# Editing a nanobody against a cupin domain protein

The target is a cupin domain protein from Coriobacteriia: MGLRNLPTDVARTLTSLIDDAEPGRISSCSLTRLSDACQITLLSFAAGESVSDEEYPADTMYYLLEGCASITFAQEGRAPVPLAAGEVFLVPAGVRHAVEPAGAIKLLQLSL

The starting nanobody, numbered sequentially along its chain: DVQLVESGGGLVQPGGSLRLSCAASGFTSPPKYMGWFRQAPGKEREFIGAISEDGKTKYYADSEQGRFTISRDNSKNTLYLQMNSLRPEDTAVYYCAKLKYTRIGDLGENDVEYWGQGTLVTVSS

Predicted starting complex, target first:
């Protein structure tokens, strides 16, 4: 129960809590327990990596920590949403989407 | 009748390598997301990594430190885990899993639709 993998001694940036992913990989660090209903995850995408065709049963917030990305949608005619470092975007439950980085990124994903 | 059957476990010395396989049968179409989990004695089951249907998107728990590689062969309906530089703390039962959703990030046990029966990996000198 509760938050994991967060400092309790000195404050750190979120980007320092996950290493840059190795080439060809996406790495993840969960800040919650696997059995928890709420999931909070740090993600690191190596350059050239992306995720497509994502759909979650819960509302999902993306907070971009480092780099640049776009969120794109399966709905025809819906324009991509650019996301710069420091920006957040909410994808409502059931909305199919993709996360398309422009190079390496780090992001925080929160699903409730 | 859906089945996930792991194989390739066994005894290996520290620093060694093993390749695990998971044969999937009984699906009407290739499973969207599949993953690997493990459970060491006395510990909670933990996520290792997951791979998308086309094999292009691969997620790994940061803690595995690049030693493991997930792949799949859809023509054989088989998921693989290549484990290198094995350590005694990698001793565990390794489980193949079919996931309920497409999801990025660390996957929880509630995200699993079907589990395999597990294959034991023992890393011991």
């Amino acid at each position: 129960m509760g938050l994991r993998n967060l400092p309790t001694d000195v404050a750190r940036t979120l980007t320092s809590l996950i290493d840059d992913a190795e080439p060809g990989r996406i790495s993840s660090c969960s800040l919650t327990r696997l059995s928890d209903a709420c999931q909070i995850t740090l993600l690191s995408f190596a350059a050239g990596e992306s995720v497509s065709d994502e759909e979650y049963p819960a509302d999902t917030m993306y907070y971009l920590l480092e780099g640049c990305a776009s969120i794109t949608f399966a709905q025809e005619g819906r324009a991509p949403v650019p996301l710069a470092a420091g920006e957040v975007f909410l994808v409502p439950a059931g909305v199919r989407h993709a996360v398309e980085p422009a190079g390496a990124i780090k992001l925080l994903q929160l699903s409730l | 009748d859906v089945q996930l059957v792991e194989s390739g476990g066994g005894l290996v010395q520290p620093g060694g390598s093993l390749r695990l396989s998971c044969a999937a049968s009984g699906f009407t179409s290739p499973p969207k997301y599949m993953g690997w989990f493990r459970q060491a004695p006395g510990k909670e089951r933990e996520f290792i990594g997951a791979i998308s249907e086309d094999g292009k998107t691969k997620y790994y728990a940061d803690s595995e430190q690049g030693r493991f590689t997930i792949s799949r062969d859809n023509s054989k309906n088989t998921l693989y885990l290549q484990m290198n530089s094995l350590r005694p703390e990698d001793t565990a039962v390794y489980y193949c899993a079919k996931l309920k959703y497409t999801r990025i990030g660390d996957l929880g046990e509630n995200d699993v639709e079907y589990w395999g029966q597990g294959t034991l990996v023992t890393v011991s000198s």

All structures and binding effects described here come from computation rather than measurement.

1. With arginine 103 to glutamate in the binder's CDR3, predicted binding falls far short of the parent, here the starting design. Arg103 rests against target Gln39 and Tyr56, whereas the mutant cannot be placed reliably. A negative charge may be unwelcome near the target's acidic Glu54.

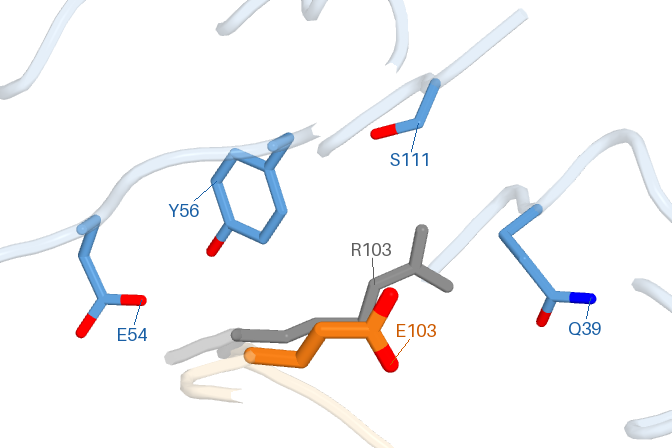
Arginine 103 to glutamate near target Gln39, Glu54 and Tyr56, with the old side chain gray, the new one orange and target residues blue. In every panel, a dashed line is a polar contact in that particular model; a bond that most other predictions lack is treated as absent in the text.

2. Changing threonine 102 to serine in CDR3 produces tighter predicted binding. Thr102 lies against target Glu54 and hydrogen-bonds to the Glu55 backbone, while serine only grazes them. Binder Tyr33 loses its bond to Glu54, but binder Glu44, Tyr101 and Arg103 gain contacts with target Arg33, Tyr56 and Gln109, respectively. Removing a methyl group may let the loop settle differently. This mutant becomes the parent.

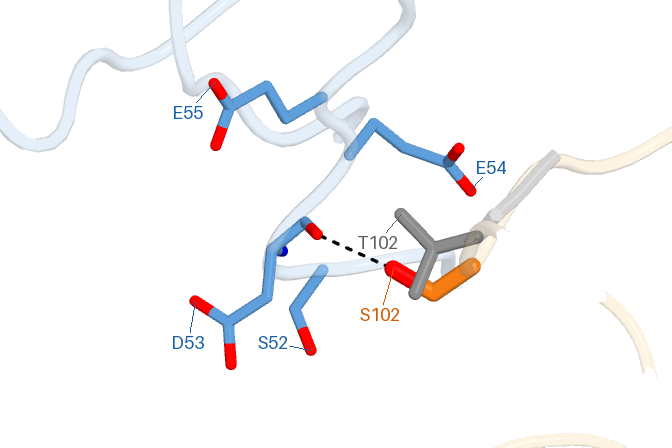
Threonine 102 to serine beside target Asp53, Glu54 and Glu55.

3. This mutant changes arginine 103 to serine; predicted binding is greatly diminished. In the parent, Arg103 leans on target Tyr56 and hydrogen-bonds to Gln109 and Ser111. Serine is probably too short to replace these contacts, and no dependable complex emerges.

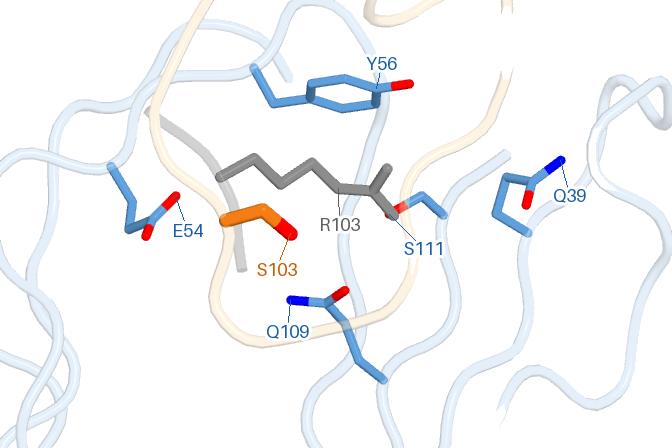
Arginine 103 to serine, overlaid on the parent's pose, with target Tyr56, Gln109 and Ser111.

4. Against the target, the lysine 32 to valine mutant is predicted to perform worse than the parent. Neither residue at this CDR1 position keeps a steady contact, so the effect looks indirect. Binder Arg103 gains contact with target Gln39 but loses its hydrogen bonds to Gln109 and Ser111, and binder Asp111 loses its bond to target Tyr56.

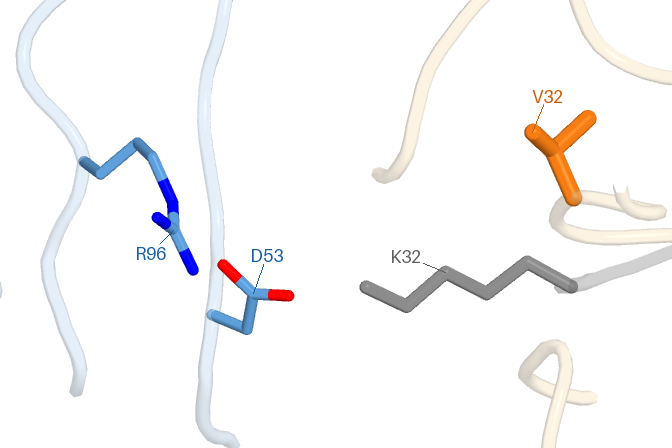
Lysine 32 to valine, with target Asp53 and Arg96.

5. With lysine 58 to aspartate in CDR2 and arginine 103 to histidine, the modelled complex seems more loosely bound. The binder adopts a different pose. Position 58 loses its faint contact with target Ile26, and His103 merely brushes target Ser28, abandoning arginine's partners. Neither edit can be blamed separately.

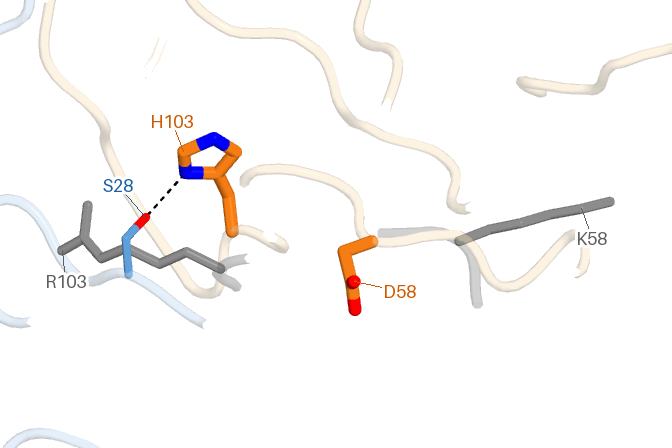
Lysine 58 to aspartate and arginine 103 to histidine, with target Ser28 and the parent overlaid on the new pose.

6. The aspartate 106 to asparagine mutant's predicted binding parallels the parent's. This CDR3 residue leaves target Ser28 and Ser30 and hydrogen-bonds with Ile40, Thr41, Gln109 and Ser111. Meanwhile, binder Arg103 loses its own bonds to the last two, so gains and losses may cancel. The edit is not kept.

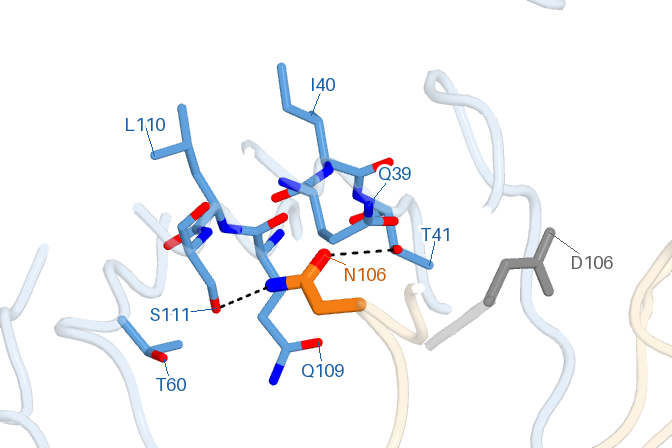
Aspartate 106 to asparagine, with target Thr41, Gln109 and Ser111 and the parent overlaid on the new pose.

7. Combining tyrosine 59 to phenylalanine in CDR2 with arginine 103 to aspartate produces far weaker predicted binding. The parent's Tyr59 touches target Ile26 and its Arg103 touches target Tyr56, but the mutant has no trustworthy placement to compare. The result echoes glutamate at 103, although phenylalanine's share is unknown.

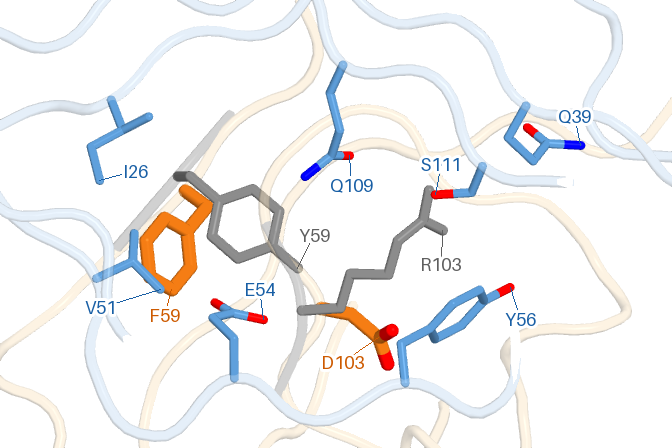
Tyrosine 59 to phenylalanine and arginine 103 to aspartate, overlaid on the parent's pose, with target Ile26, Glu54 and Tyr56.

8. This mutant changes leucine 107 to isoleucine in CDR3; computed binding is diminished. Both side chains only skim target Leu34. Binder Lys32 gains a salt bridge to target Asp53, but binder Arg103 and Asp111 lose their bonds to target Gln109 and Tyr56, respectively. Branching closer to the backbone may disturb the loop.

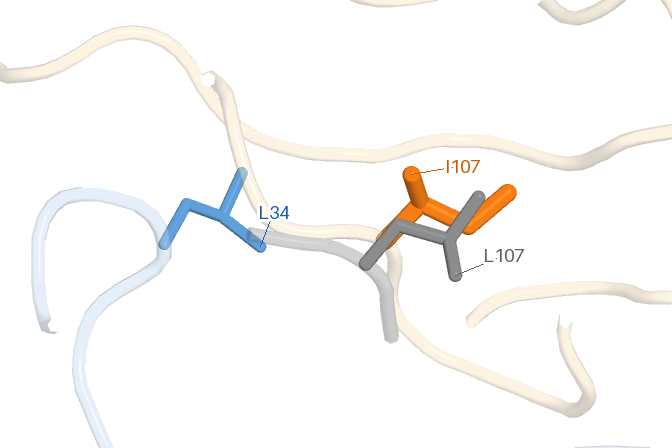
Leucine 107 to isoleucine beside target Leu34.

9. The mutant pairing arginine 103 to leucine with aspartate 106 to asparagine is predicted to perform far better than the parent. Leu103 gives up arginine's contacts and bonds through its backbone to target Glu54. Asn106 settles against target Tyr56 and Ser111, its backbone bonding to Gln109, while binder Lys32 and Tyr33 engage target Asp53. Asparagine alone made little difference, so leucine appears to matter, by itself or in partnership. It may free space for Asn106 while retaining nonpolar bulk. Both edits enter the new parent.

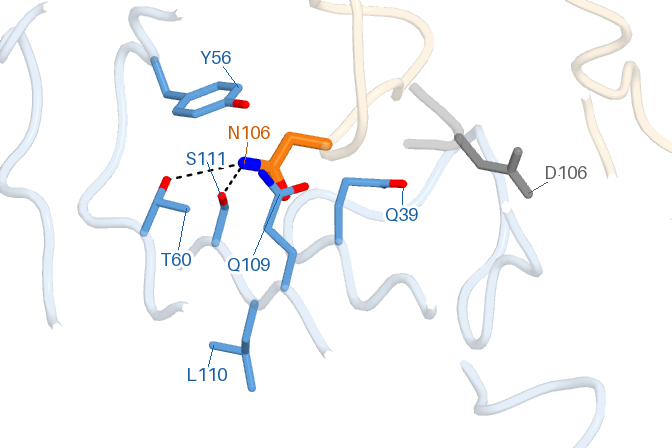
Aspartate 106 to asparagine, with target Tyr56, Gln109 and Ser111 and the previous parent overlaid on the new pose.

10. With isoleucine 104 to tyrosine in CDR3, the modelled complex seems much more loosely bound. Ile104 nestles among target Ile26, Phe45 and Val51, and its backbone bonds to Glu54 and Tyr56. Tyrosine contacts only target Leu43, and binder Leu103 loses its backbone bond too. The ring is probably too bulky for this hydrophobic pocket.

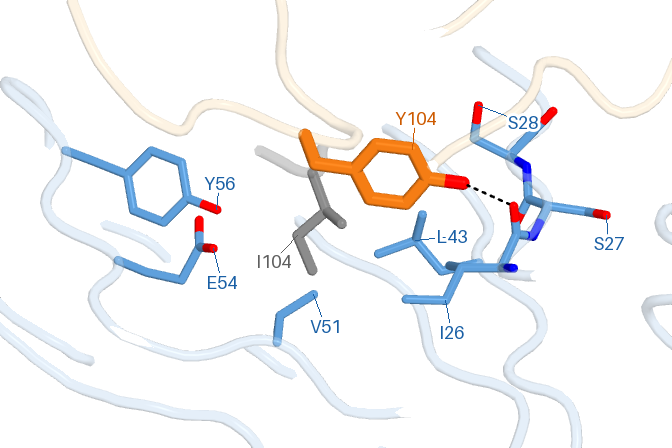
Isoleucine 104 to tyrosine among target Ile26, Leu43, Val51 and Glu54.

11. The lysine 32 to proline mutant underperforms the parent in predicted binding. Lys32 now forms a salt bridge with target Asp53, which proline cannot replace. Despite new CDR3 contacts, binder Tyr33 also loses its bond to Asp53, and binder Lys58 its backbone pairing with target Ile26.

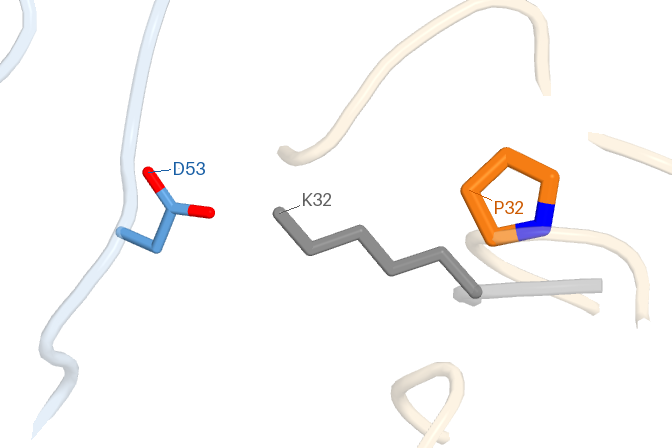
Lysine 32 to proline beside target Asp53.

12. Changing glycine 108 to asparagine in CDR3 leaves predicted binding essentially unaltered. Glycine hardly reaches target Leu34 and Gln39, while asparagine rests on Gln39. There seems to be room for a side chain but little reward, and the parent keeps glycine.

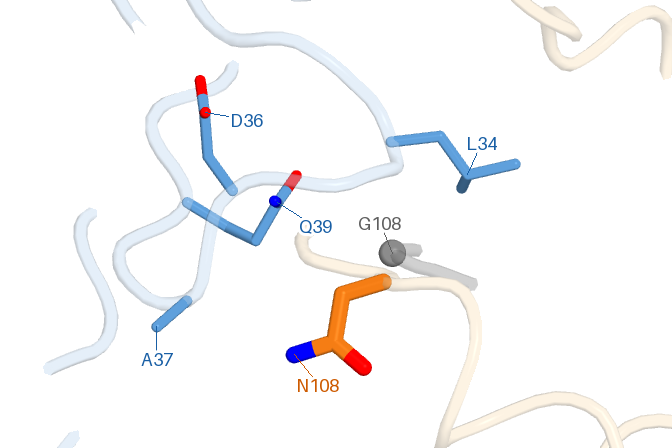
Glycine 108 to asparagine near target Leu34 and Gln39.

13. This mutant changes leucine 107 to tyrosine; predicted binding is reduced. Leucine grazes target Leu34, and tyrosine grazes both Leu34 and Gln39. These contacts do not explain the loss.

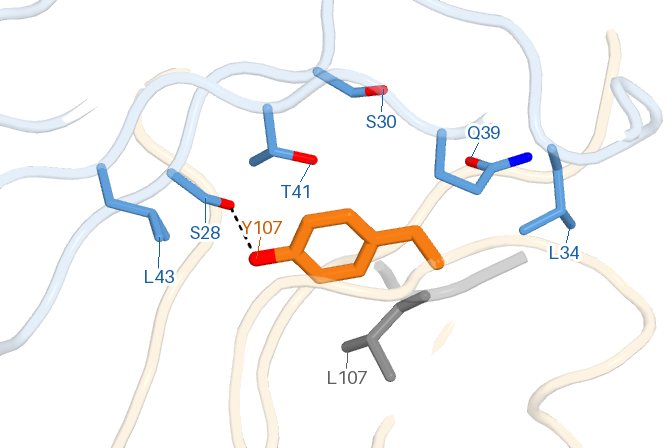
Leucine 107 to tyrosine near target Leu34, Gln39 and Thr41.

14. Against the target, the tyrosine 59 to arginine mutant is predicted to perform better than the parent. Arginine retains the contact with target Ile26 and the hydrogen bond to Ser28 but releases Ser27 and Leu43. Binder Ile104 now reaches Leu43, binder Leu103 meets target Val51, and the binder's Gly105 backbone bonds to target Glu54. Replacing the rigid ring may let CDR3 seat more fully. This mutant becomes the parent.

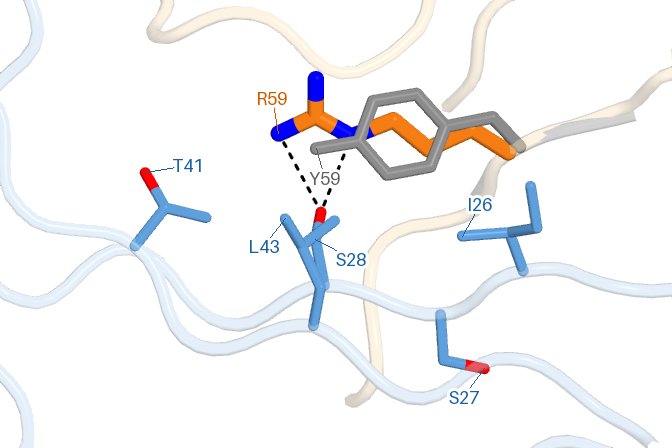
Tyrosine 59 to arginine beside target Ile26, Ser28 and Leu43.

15. With isoleucine 104 to arginine, the modelled complex seems far more loosely bound. Arginine gains a salt bridge to target Glu54 and a hydrogen bond to Tyr62, but loses Ile26 and Leu43. The backbone bonds from binder residues 103 to 105 to Glu54 also disappear, a loss the salt bridge apparently cannot repay.

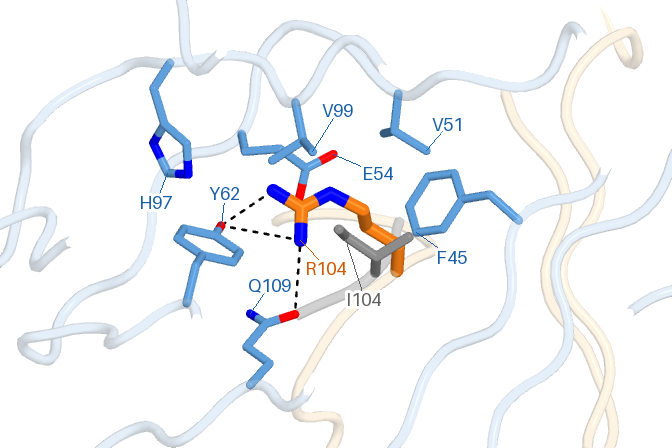
Isoleucine 104 to arginine among target Phe45, Val51, Glu54 and Tyr62.

16. The isoleucine 104 to alanine mutant's predicted binding roughly matches the parent's. Of the target's hydrophobic pocket, alanine touches only Val51, but its backbone keeps the bond to Glu54 and adds one to Gln109. Seating the backbone may therefore matter more than filling the pocket. The parent retains isoleucine.

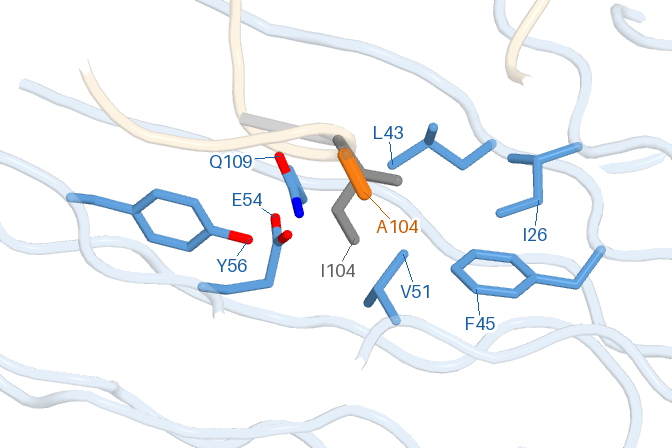
Isoleucine 104 to alanine among target Val51, Glu54 and Gln109.

The best design overall is mutant 14, predicted to bind far better than the start. It carries tyrosine 59 to arginine, threonine 102 to serine, arginine 103 to leucine and aspartate 106 to asparagine.

Its sequence: DVQLVESGGGLVQPGGSLRLSCAASGFTSPPKYMGWFRQAPGKEREFIGAISEDGKTKRYADSEQGRFTISRDNSKNTLYLQMNSLRPEDTAVYYCAKLKYSLIGNLGENDVEYWGQGTLVTVSS

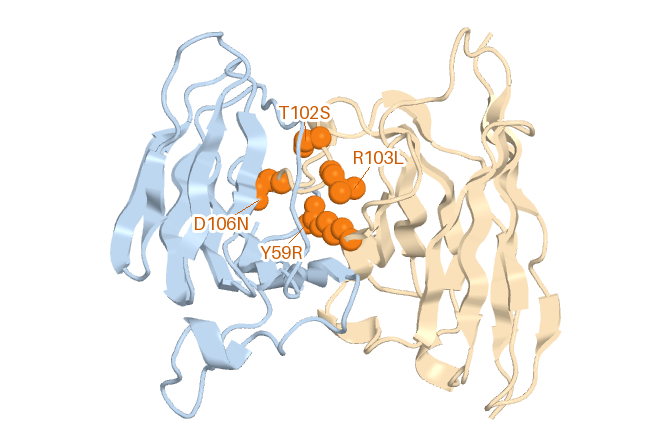
The final complex, with the target pale blue, the binder pale orange and the side chains that differ from the start as orange spheres.

For this target, the predictions favor a CDR3 whose backbone at 103 to 105 can hydrogen-bond to target Glu54. That arrangement goes with a small serine at 102, a modest nonpolar side chain at 104, and leucine at 103 paired with asparagine at 106, whose neutral amide bonds to target Thr41, Gln109 and Ser111. Outside the loop, they favor lysine at 32 opposite target Asp53 and arginine at 59 beside target Ile26 and Ser28. Binder residues 58, 60 and 62 pair backbone to backbone with that same strand.

The predictions argue against tyrosine or arginine at binder position 104, an acidic residue or serine at 103, valine or proline at 32, and isoleucine or tyrosine in place of Leu107.